Scientist: The target is YALI0D15136p from Yarrowia: MLTTPYPVGSLGAENIRWMLEFDLAVEDADPSQDKHRHVKLLLEHFPLEEKLWLRRRFDRISKEIQETEGVDPEGSSSNKIVFGNKYWAAVRRYVLDNWCPTTTYVRLYQDLRDVHREDFFNNRDFSRRVQFLFHLCYRNTFDEEDERQVYMRGDPNYKFFNPSVKPWIDQVDEYVAIIE

The starting minibinder is: MDFLEAYQDFKKDILDRYERKMARLEKKAEEEGIDLEILRAIYLAPLEHLLPIIRRYDKELEKRS

The predicted pose of the binder on its target:
């Protein structure tokens, strides 16, 4: 579980990075994927001052979703899933909106498009940087083709990988392991 | 790449990605008899976060002109 506090003193990319790490940590730790619990855990990572006003806003977000979407968090299993995911997404958006200038995402996208193999000592570091920026930009809503295009743009050697022979990601793993 | 050009690429990429993923979810919902709203809540809600950012930035660009 992620134990570091939310970086209330930062603005922009660091806050997005923290939220991605938190999101991944709670997804790995909680098989039930109880998004209400995830929101409560998120609040625990804020200092008291921020926690108090965030709690009020999160409660308001919950009520707005129930009222406008007609989704009862105490209802059927599918209602709980729809509500939970909408609630979690809205909470993440609200938090990041308070700490991220509107240009932050464009600058991250710019960084992703400018990643080139020649800027790194080895294939592993290039691959790690691509994956890190890709997840920051798209927040787990990517597909393999989009990821392949970023790799191929930054390093022409990835153009020779053949996904018909074996999964693309397995070929990346083999490639980054070979050279040191 | 200059910032305004990067923004137009970012905007196009997000909108194109959203359309592709929505189309795939619509097909999946139809084929499997699943409520599209459930699929959207699970798979698209994070991407939908980025759409308001585009709207806010477009408004900021309008103010600068």
């Amino acid at each position: 579980m992620l134990t570091t506090p939310y970086p209330v003193g930062s603005l922009g990319a660091e806050n997005i990075r923290w939220m991605l790490e938190f999101d991944l940590a709670v997804e790995d730790a909680d098989p039930s994927q109880d998004k209400h619990r995830h929101v409560k855990l998120l609040l625990e990572h804020f200092p008291l001052e921020e926690k108090l006003w965030l709690r009020r806003r999160f409660d308001r977000i919950s009520k707005e979703i129930q009222e406008t979407e007609g989704v009862d968090p105490e209802g059927s299993s599918s209602n709980k899933i729809v509500f939970g995911n909408k609630y979690w997404a809205a909470v993440r958006r609200y938090v990041l909106d308070n700490w991220c200038p509107t240009t932050t995402y464009v600058r991250l996208y710019q960084d992703l498009r400018d990643v080139h193999r020649e800027d790194f000592f080895n294939n592993r570091d290039f691959s790690r940087r691509v994956q890190f920026l890709f997840h920051l930009c798209y927040r787990n809503t990517f597909d393999e083709e989009d990821e392949r295009q970023v790799y191929m743009r930054g390093d022409p050697n990835y153009k020779f990988f053949n996904p018909s022979v074996k999964p693309w990601i397995d070929q990346v793993d083999e490639y980054v392991a070979i050279i040191e | 790449m200059d910032f305004l050009e990067a923004y137009q690429d970012f905007k196009k990429d997000i909108l194109d990605r959203y359309e592709r993923k929505m189309a795939r979810l619509e097909k999946k919902a139809e084929e499997e008899g699943i409520d599209l709203e459930i699929l959207r809540a699970i798979y698209l809600a994070p991407l939908e976060h980025l759409l308001p950012i585009i709207r806010r930035y477009d408004k900021e660009l309008e103010k600068r002109s």

How does it sit on the target?

Colleague: It has two helices joined by a loop, but no reliable placement. All structures and binding effects here are computed estimates, untested by experiment.

Scientist: Would changing the binder's isoleucine 42 to serine tighten or loosen its grip?

Colleague: Neither, the predictions suggest. With a small polar side chain replacing a hydrophobic one, the binder still finds no settled position. The starting design remains the current lead.

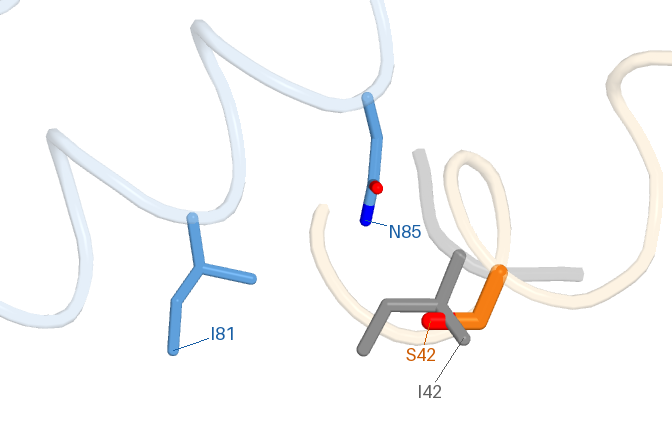
Isoleucine 42 to serine, with the old side chain gray, the new one orange, and target Ile81 and Asn85 blue. Throughout, dashed lines are the polar contacts of just the one model drawn; the text follows the consensus of the predictions, so the two can differ.

Scientist: Do phenylalanine 3 to alanine, alanine 6 to glutamate and isoleucine 53 to valine give better affinity?

Colleague: No, poorer predicted affinity, so they are dropped. Neither design docks convincingly, leaving no contacts to explain why.

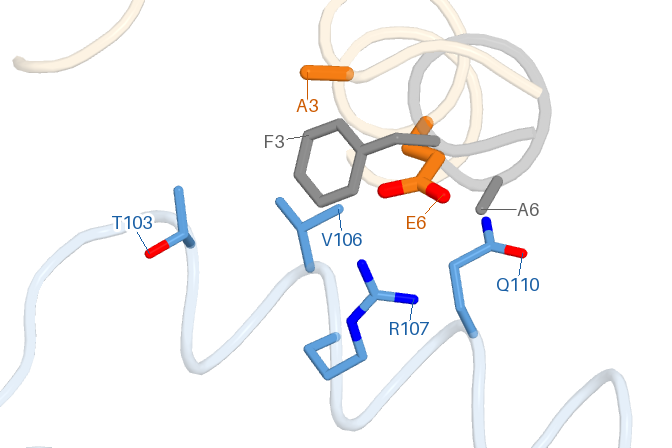
Alanine 6 to glutamate and phenylalanine 3 to alanine, with target Thr103, Val106, Arg107 and Gln110.

Scientist: Does binding survive alanine 41 to threonine, isoleucine 53 to valine and arginine 56 to lysine?

Colleague: Yes, and it is predicted to improve. The binder now has a defined position, with all three residues on its second helix meeting the target. Thr41 hydrogen-bonds to target Asn85 and rests against both Asn85 and Lys86, as suits a side chain bearing a hydroxyl and a methyl. Val53 meets target Tyr105, and Lys56 lies against target Thr102. No single substitution can take the credit, and this variant becomes the current lead.

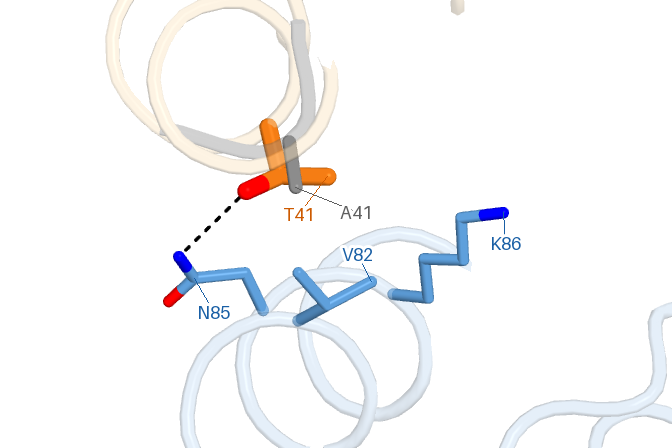
Alanine 41 to threonine, with target Val82, Asn85 and Lys86.

Scientist: Is the aspartate 9 to glutamate variant stronger or weaker than that lead?

Colleague: Neither; it is expected to bind equivalently. This first-helix residue stays against target Tyr109, and the longer acid reaches target Arg113 for a salt bridge. Binder Asp13 loses its packing against target Tyr138, perhaps offsetting that gain. Asp9 stays.

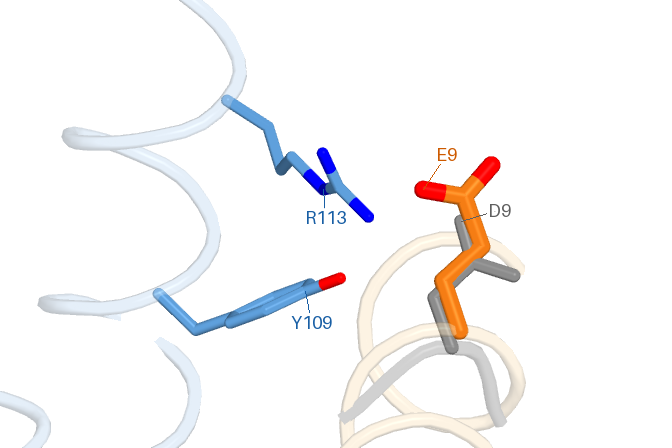
Aspartate 9 to glutamate, with target Tyr109 and Arg113.

Scientist: Would arginine 24 to lysine with leucine 50 to isoleucine tighten or loosen the grip?

Colleague: Loosen it, by prediction, and the placement becomes uncertain. In the lead, Arg24 forms a salt bridge with target Asp143, and Leu50 sits against target Tyr105. Lysine's shorter reach or isoleucine's branching near the backbone could spoil the fit, but their effects can't be separated. Neither is kept.

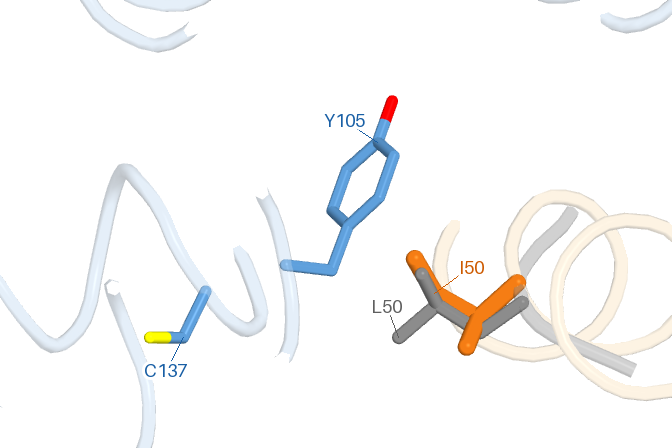
Leucine 50 to isoleucine, with target Tyr105 and Cys137.

Scientist: Does returning lysine 56 to arginine give better affinity?

Colleague: No, computed affinity is about equal. Packing against target Thr102 gives way to a salt bridge with target Asp97. Either positive residue seems acceptable, suggesting that the earlier gain owes more to Thr41, Val53 or both. The lead retains Lys56.

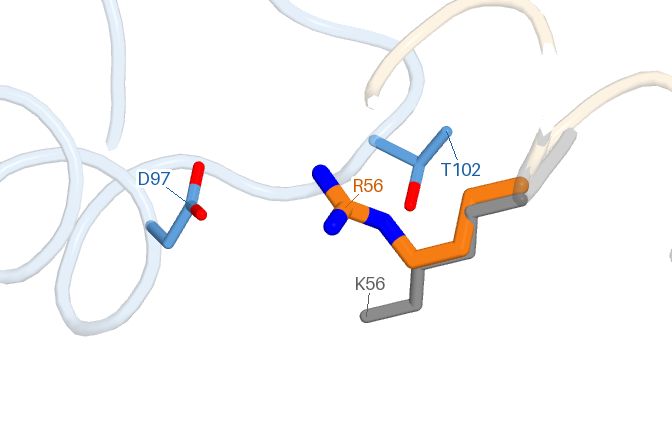
Lysine 56 to arginine, with target Asp97 and Thr102.

Scientist: Does binding survive phenylalanine 10 to tryptophan and tyrosine 57 to glutamine intact?

Colleague: Yes, and predicted binding improves greatly. On the first helix, Trp10 touches the same target residues as phenylalanine, namely Tyr105, Val106 and Tyr109, and its larger ring system may fill that hydrophobic patch better. On the second, Gln57 trades tyrosine's contact with target Thr103 for packing and a hydrogen bond at target Thr102.

Binder Tyr7 also gains contact with Thr102, while binder Met1, Phe3 and Asp9 give up interactions with target Gln110, Arg107 and Tyr109, respectively. Either substitution could drive the gain, and both enter the current lead.

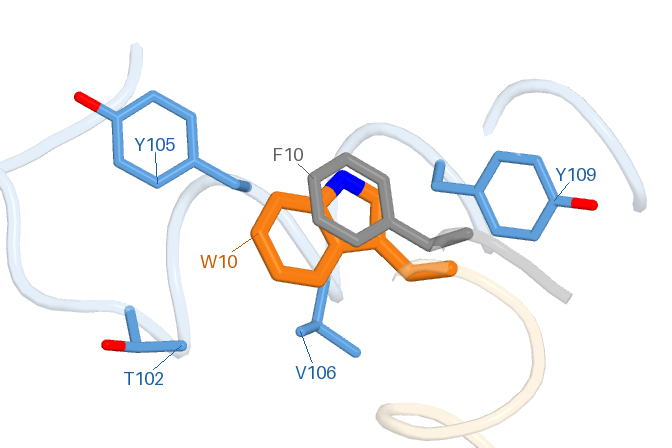
Phenylalanine 10 to tryptophan, with target Thr102, Tyr105, Val106 and Tyr109.

Scientist: Which describes the leucine 44 to phenylalanine variant, a stronger binder or a weaker one?

Colleague: A weaker one, as modelled. Leu44 on the second helix only grazes target Thr141, and the bulkier ring finds no lasting partner. Binder Asp9 gains a salt bridge to target Arg113, but Ala6 loses contact with target Gln110 and His49 loses its hydrogen bond to target Asp97. The harm may therefore be indirect. Leu44 stays.

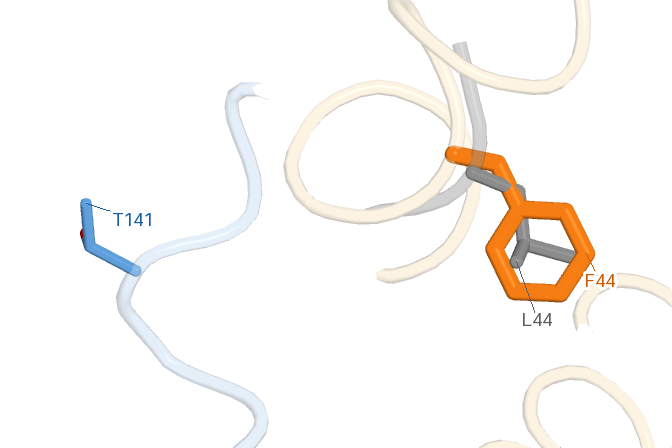
Leucine 44 to phenylalanine, with target Thr141.

Scientist: Would aspartate 9 to glutamate, tryptophan 10 to phenylalanine and arginine 64 to glutamine tighten or loosen the grip?

Colleague: Loosen it greatly, the predictions say, so the lead stands. Glu9 leans more on target Tyr109, Phe10 keeps tryptophan's partners, and position 64 has no stable contact either way. Binder Tyr7 and His49 lose their links to target Thr102 and Asp97, and binder Arg40 approaches the similarly positive target Lys86. Since Glu9 alone is neutral in an earlier lead, the smaller ring is the likeliest cause, though it isn't isolated.

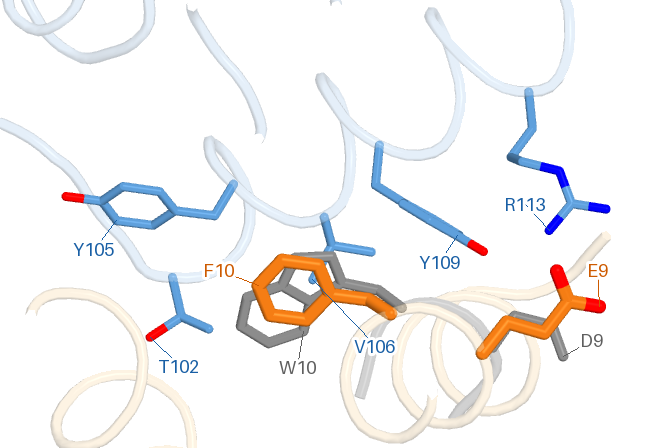
Tryptophan 10 to phenylalanine and aspartate 9 to glutamate, with target Tyr105, Val106, Tyr109 and Arg113.

Scientist: Does proline 52 to aspartate give better affinity than the current lead has?

Colleague: Yes, better predicted affinity. Proline makes no lasting contact, whereas Asp52 lies against target Arg93 and forms a salt bridge with it. Removing proline may also steady the second helix, and binder Lys56 now pairs with target Asp97. These gains apparently outweigh placing Asp52 near that same acid and losing binder Lys21's contacts with target Thr141. This becomes the current lead.

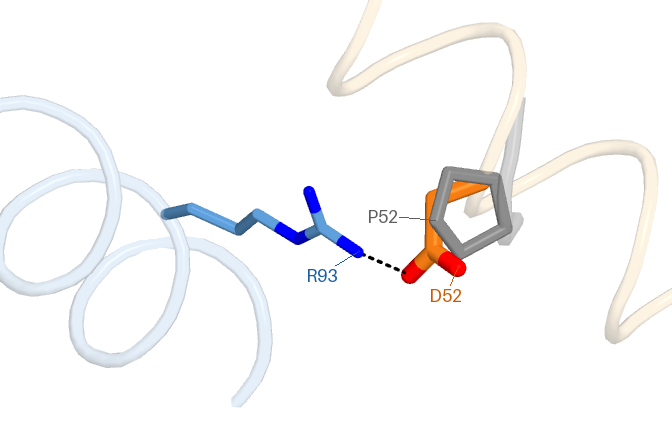
Proline 52 to aspartate, with target Arg93.

Scientist: Does binding survive tyrosine 7 to leucine, threonine 41 to glutamate and isoleucine 42 to glutamine intact?

Colleague: No, it is expected to weaken. Leu7 keeps target Val106 but loses Thr102. Glu41 forms a salt bridge with target Lys86 but gives up the hydrogen bond and packing at Asn85, and Gln42 loses isoleucine's faint touch there.

Binder Asp35, Glu37 and Gln57 also shed interactions with target Ser78, Val82 and Thr102, which new contacts from binder Met1 and Asp9 apparently can't repay. The blame can't be divided, and none is kept.

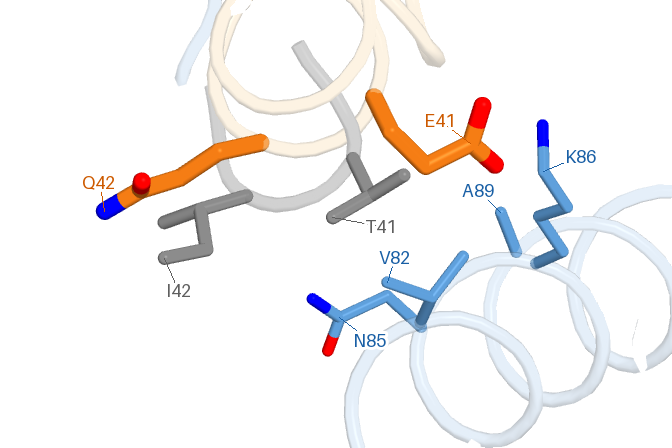
Threonine 41 to glutamate and isoleucine 42 to glutamine, with target Val82, Asn85, Lys86 and Ala89.

Scientist: Does alanine 6 to glutamine make a stronger binder or a weaker one?

Colleague: Neither; modelled binding is equivalent. Both side chains rest against target Gln110 from the first helix, so the extra length seems to add little. Binder Asp35 loses its hydrogen bond to target Ser78 without evident cost. Ala6 stays.

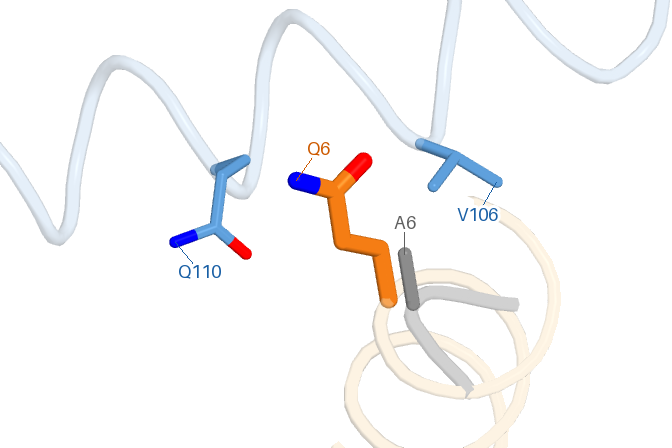
Alanine 6 to glutamine, with target Val106 and Gln110.

Scientist: Would methionine 1 to glutamine with proline 46 to tyrosine tighten or loosen the grip?

Colleague: Loosen it sharply, by prediction, leaving no dependable placement. In the lead, Met1 only brushes target Gln110, while Pro46 on the second helix nestles against target Arg139 and hydrogen-bonds to it through the backbone. A bulky tyrosine may disrupt that close approach, though this pair alone can't establish it. Both are dropped.

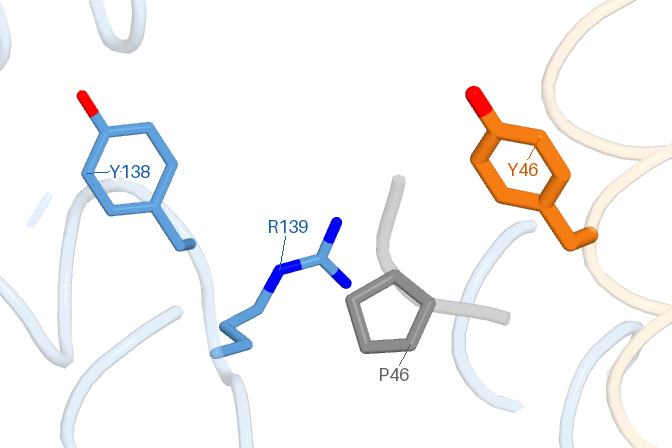
Proline 46 to tyrosine, overlaid on the lead's pose, with target Tyr138 and Arg139.

Scientist: Does methionine 1 to glutamine with isoleucine 38 to valine give better affinity?

Colleague: No, about equal computed affinity, so the lead is unchanged. Gln1 skims target Gln110 as methionine does. The smaller Val38, on the second helix, trades packing against target Ile81 for glancing contact with Val82 and Asn85. Tolerance of Gln1 here points to Tyr46 as the previous variant's problem.

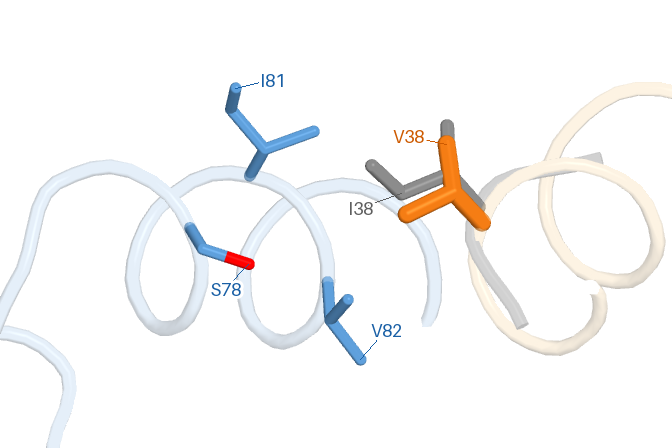
Isoleucine 38 to valine, with target Ser78, Ile81 and Val82.

Scientist: Does binding survive aspartate 35 to glutamate?

Colleague: Yes, intact in the predictions. Either acid hydrogen-bonds from the binder's loop to target Ser78. Binder Lys21 adds a hydrogen bond to target Asn140 without clear benefit, so Asp35 stays.

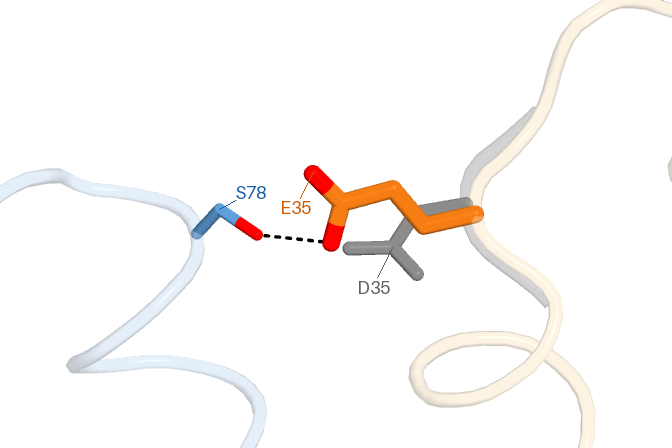
Aspartate 35 to glutamate, with target Ser78.

Scientist: Is the variant with aspartate 9 to glutamate, glutamate 31 to lysine and isoleucine 42 to glutamate stronger or weaker?

Colleague: Neither; it is predicted to bind equivalently and isn't adopted. Glu9 again pairs with target Arg113, position 31 has no stable contact with either charge, and Glu42 only skirts target Asn85 and Asn140. The salt bridge may be too exposed to water to add much.

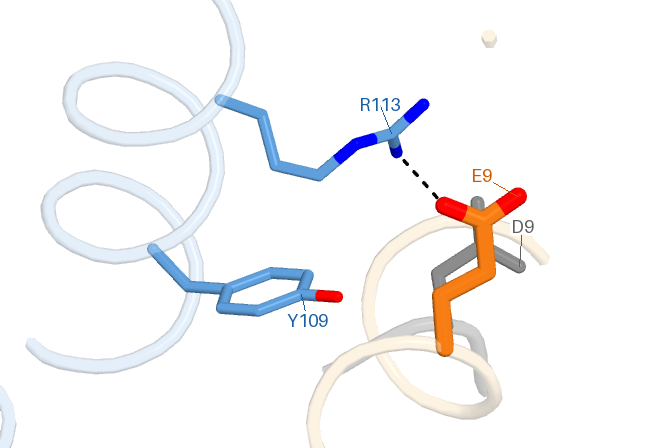
Aspartate 9 to glutamate, with target Tyr109 and Arg113.

Scientist: Which design comes out best overall?

Colleague: The lead carrying Trp10, Thr41, Asp52, Val53, Lys56 and Gln57. It has a confidently modelled interface and far better predicted binding than the start. Its sequence is: MDFLEAYQDWKKDILDRYERKMARLEKKAEEEGIDLEILRTIYLAPLEHLLDVIRKQDKELEKRS

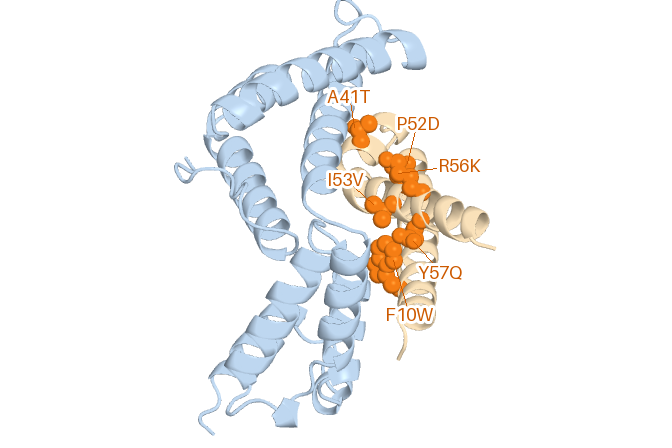
The final complex, with the target pale blue, the binder pale orange, and side chains that differ from the start as orange spheres.

Scientist: What does this target want from a binder?

Colleague: The predictions favor hydrophobic cover for target Tyr105, Val106 and Tyr109, with a large aromatic at binder position 10 supported by Tyr7, Leu50 and Val53. Around that, they favor neutral hydrogen-bonding side chains at 41 and 57 for target Asn85 and Thr102, although the evidence for all these comes from grouped substitutions.

The clearest single gain is an acid replacing proline at 52, facing target Arg93. Elsewhere, positive binder residues meet target acids: Lys56 pairs with Asp97, Arg17 and Arg20 with Asp146, and Lys21 and Arg24 with Asp143.

The predictions argue against aromatic bulk at 44 and probably 46, and against changing Arg24 and Leu50 together, even conservatively. Longer side chains at 6, 9 and 35 bring no expected gain, even when they add a salt bridge.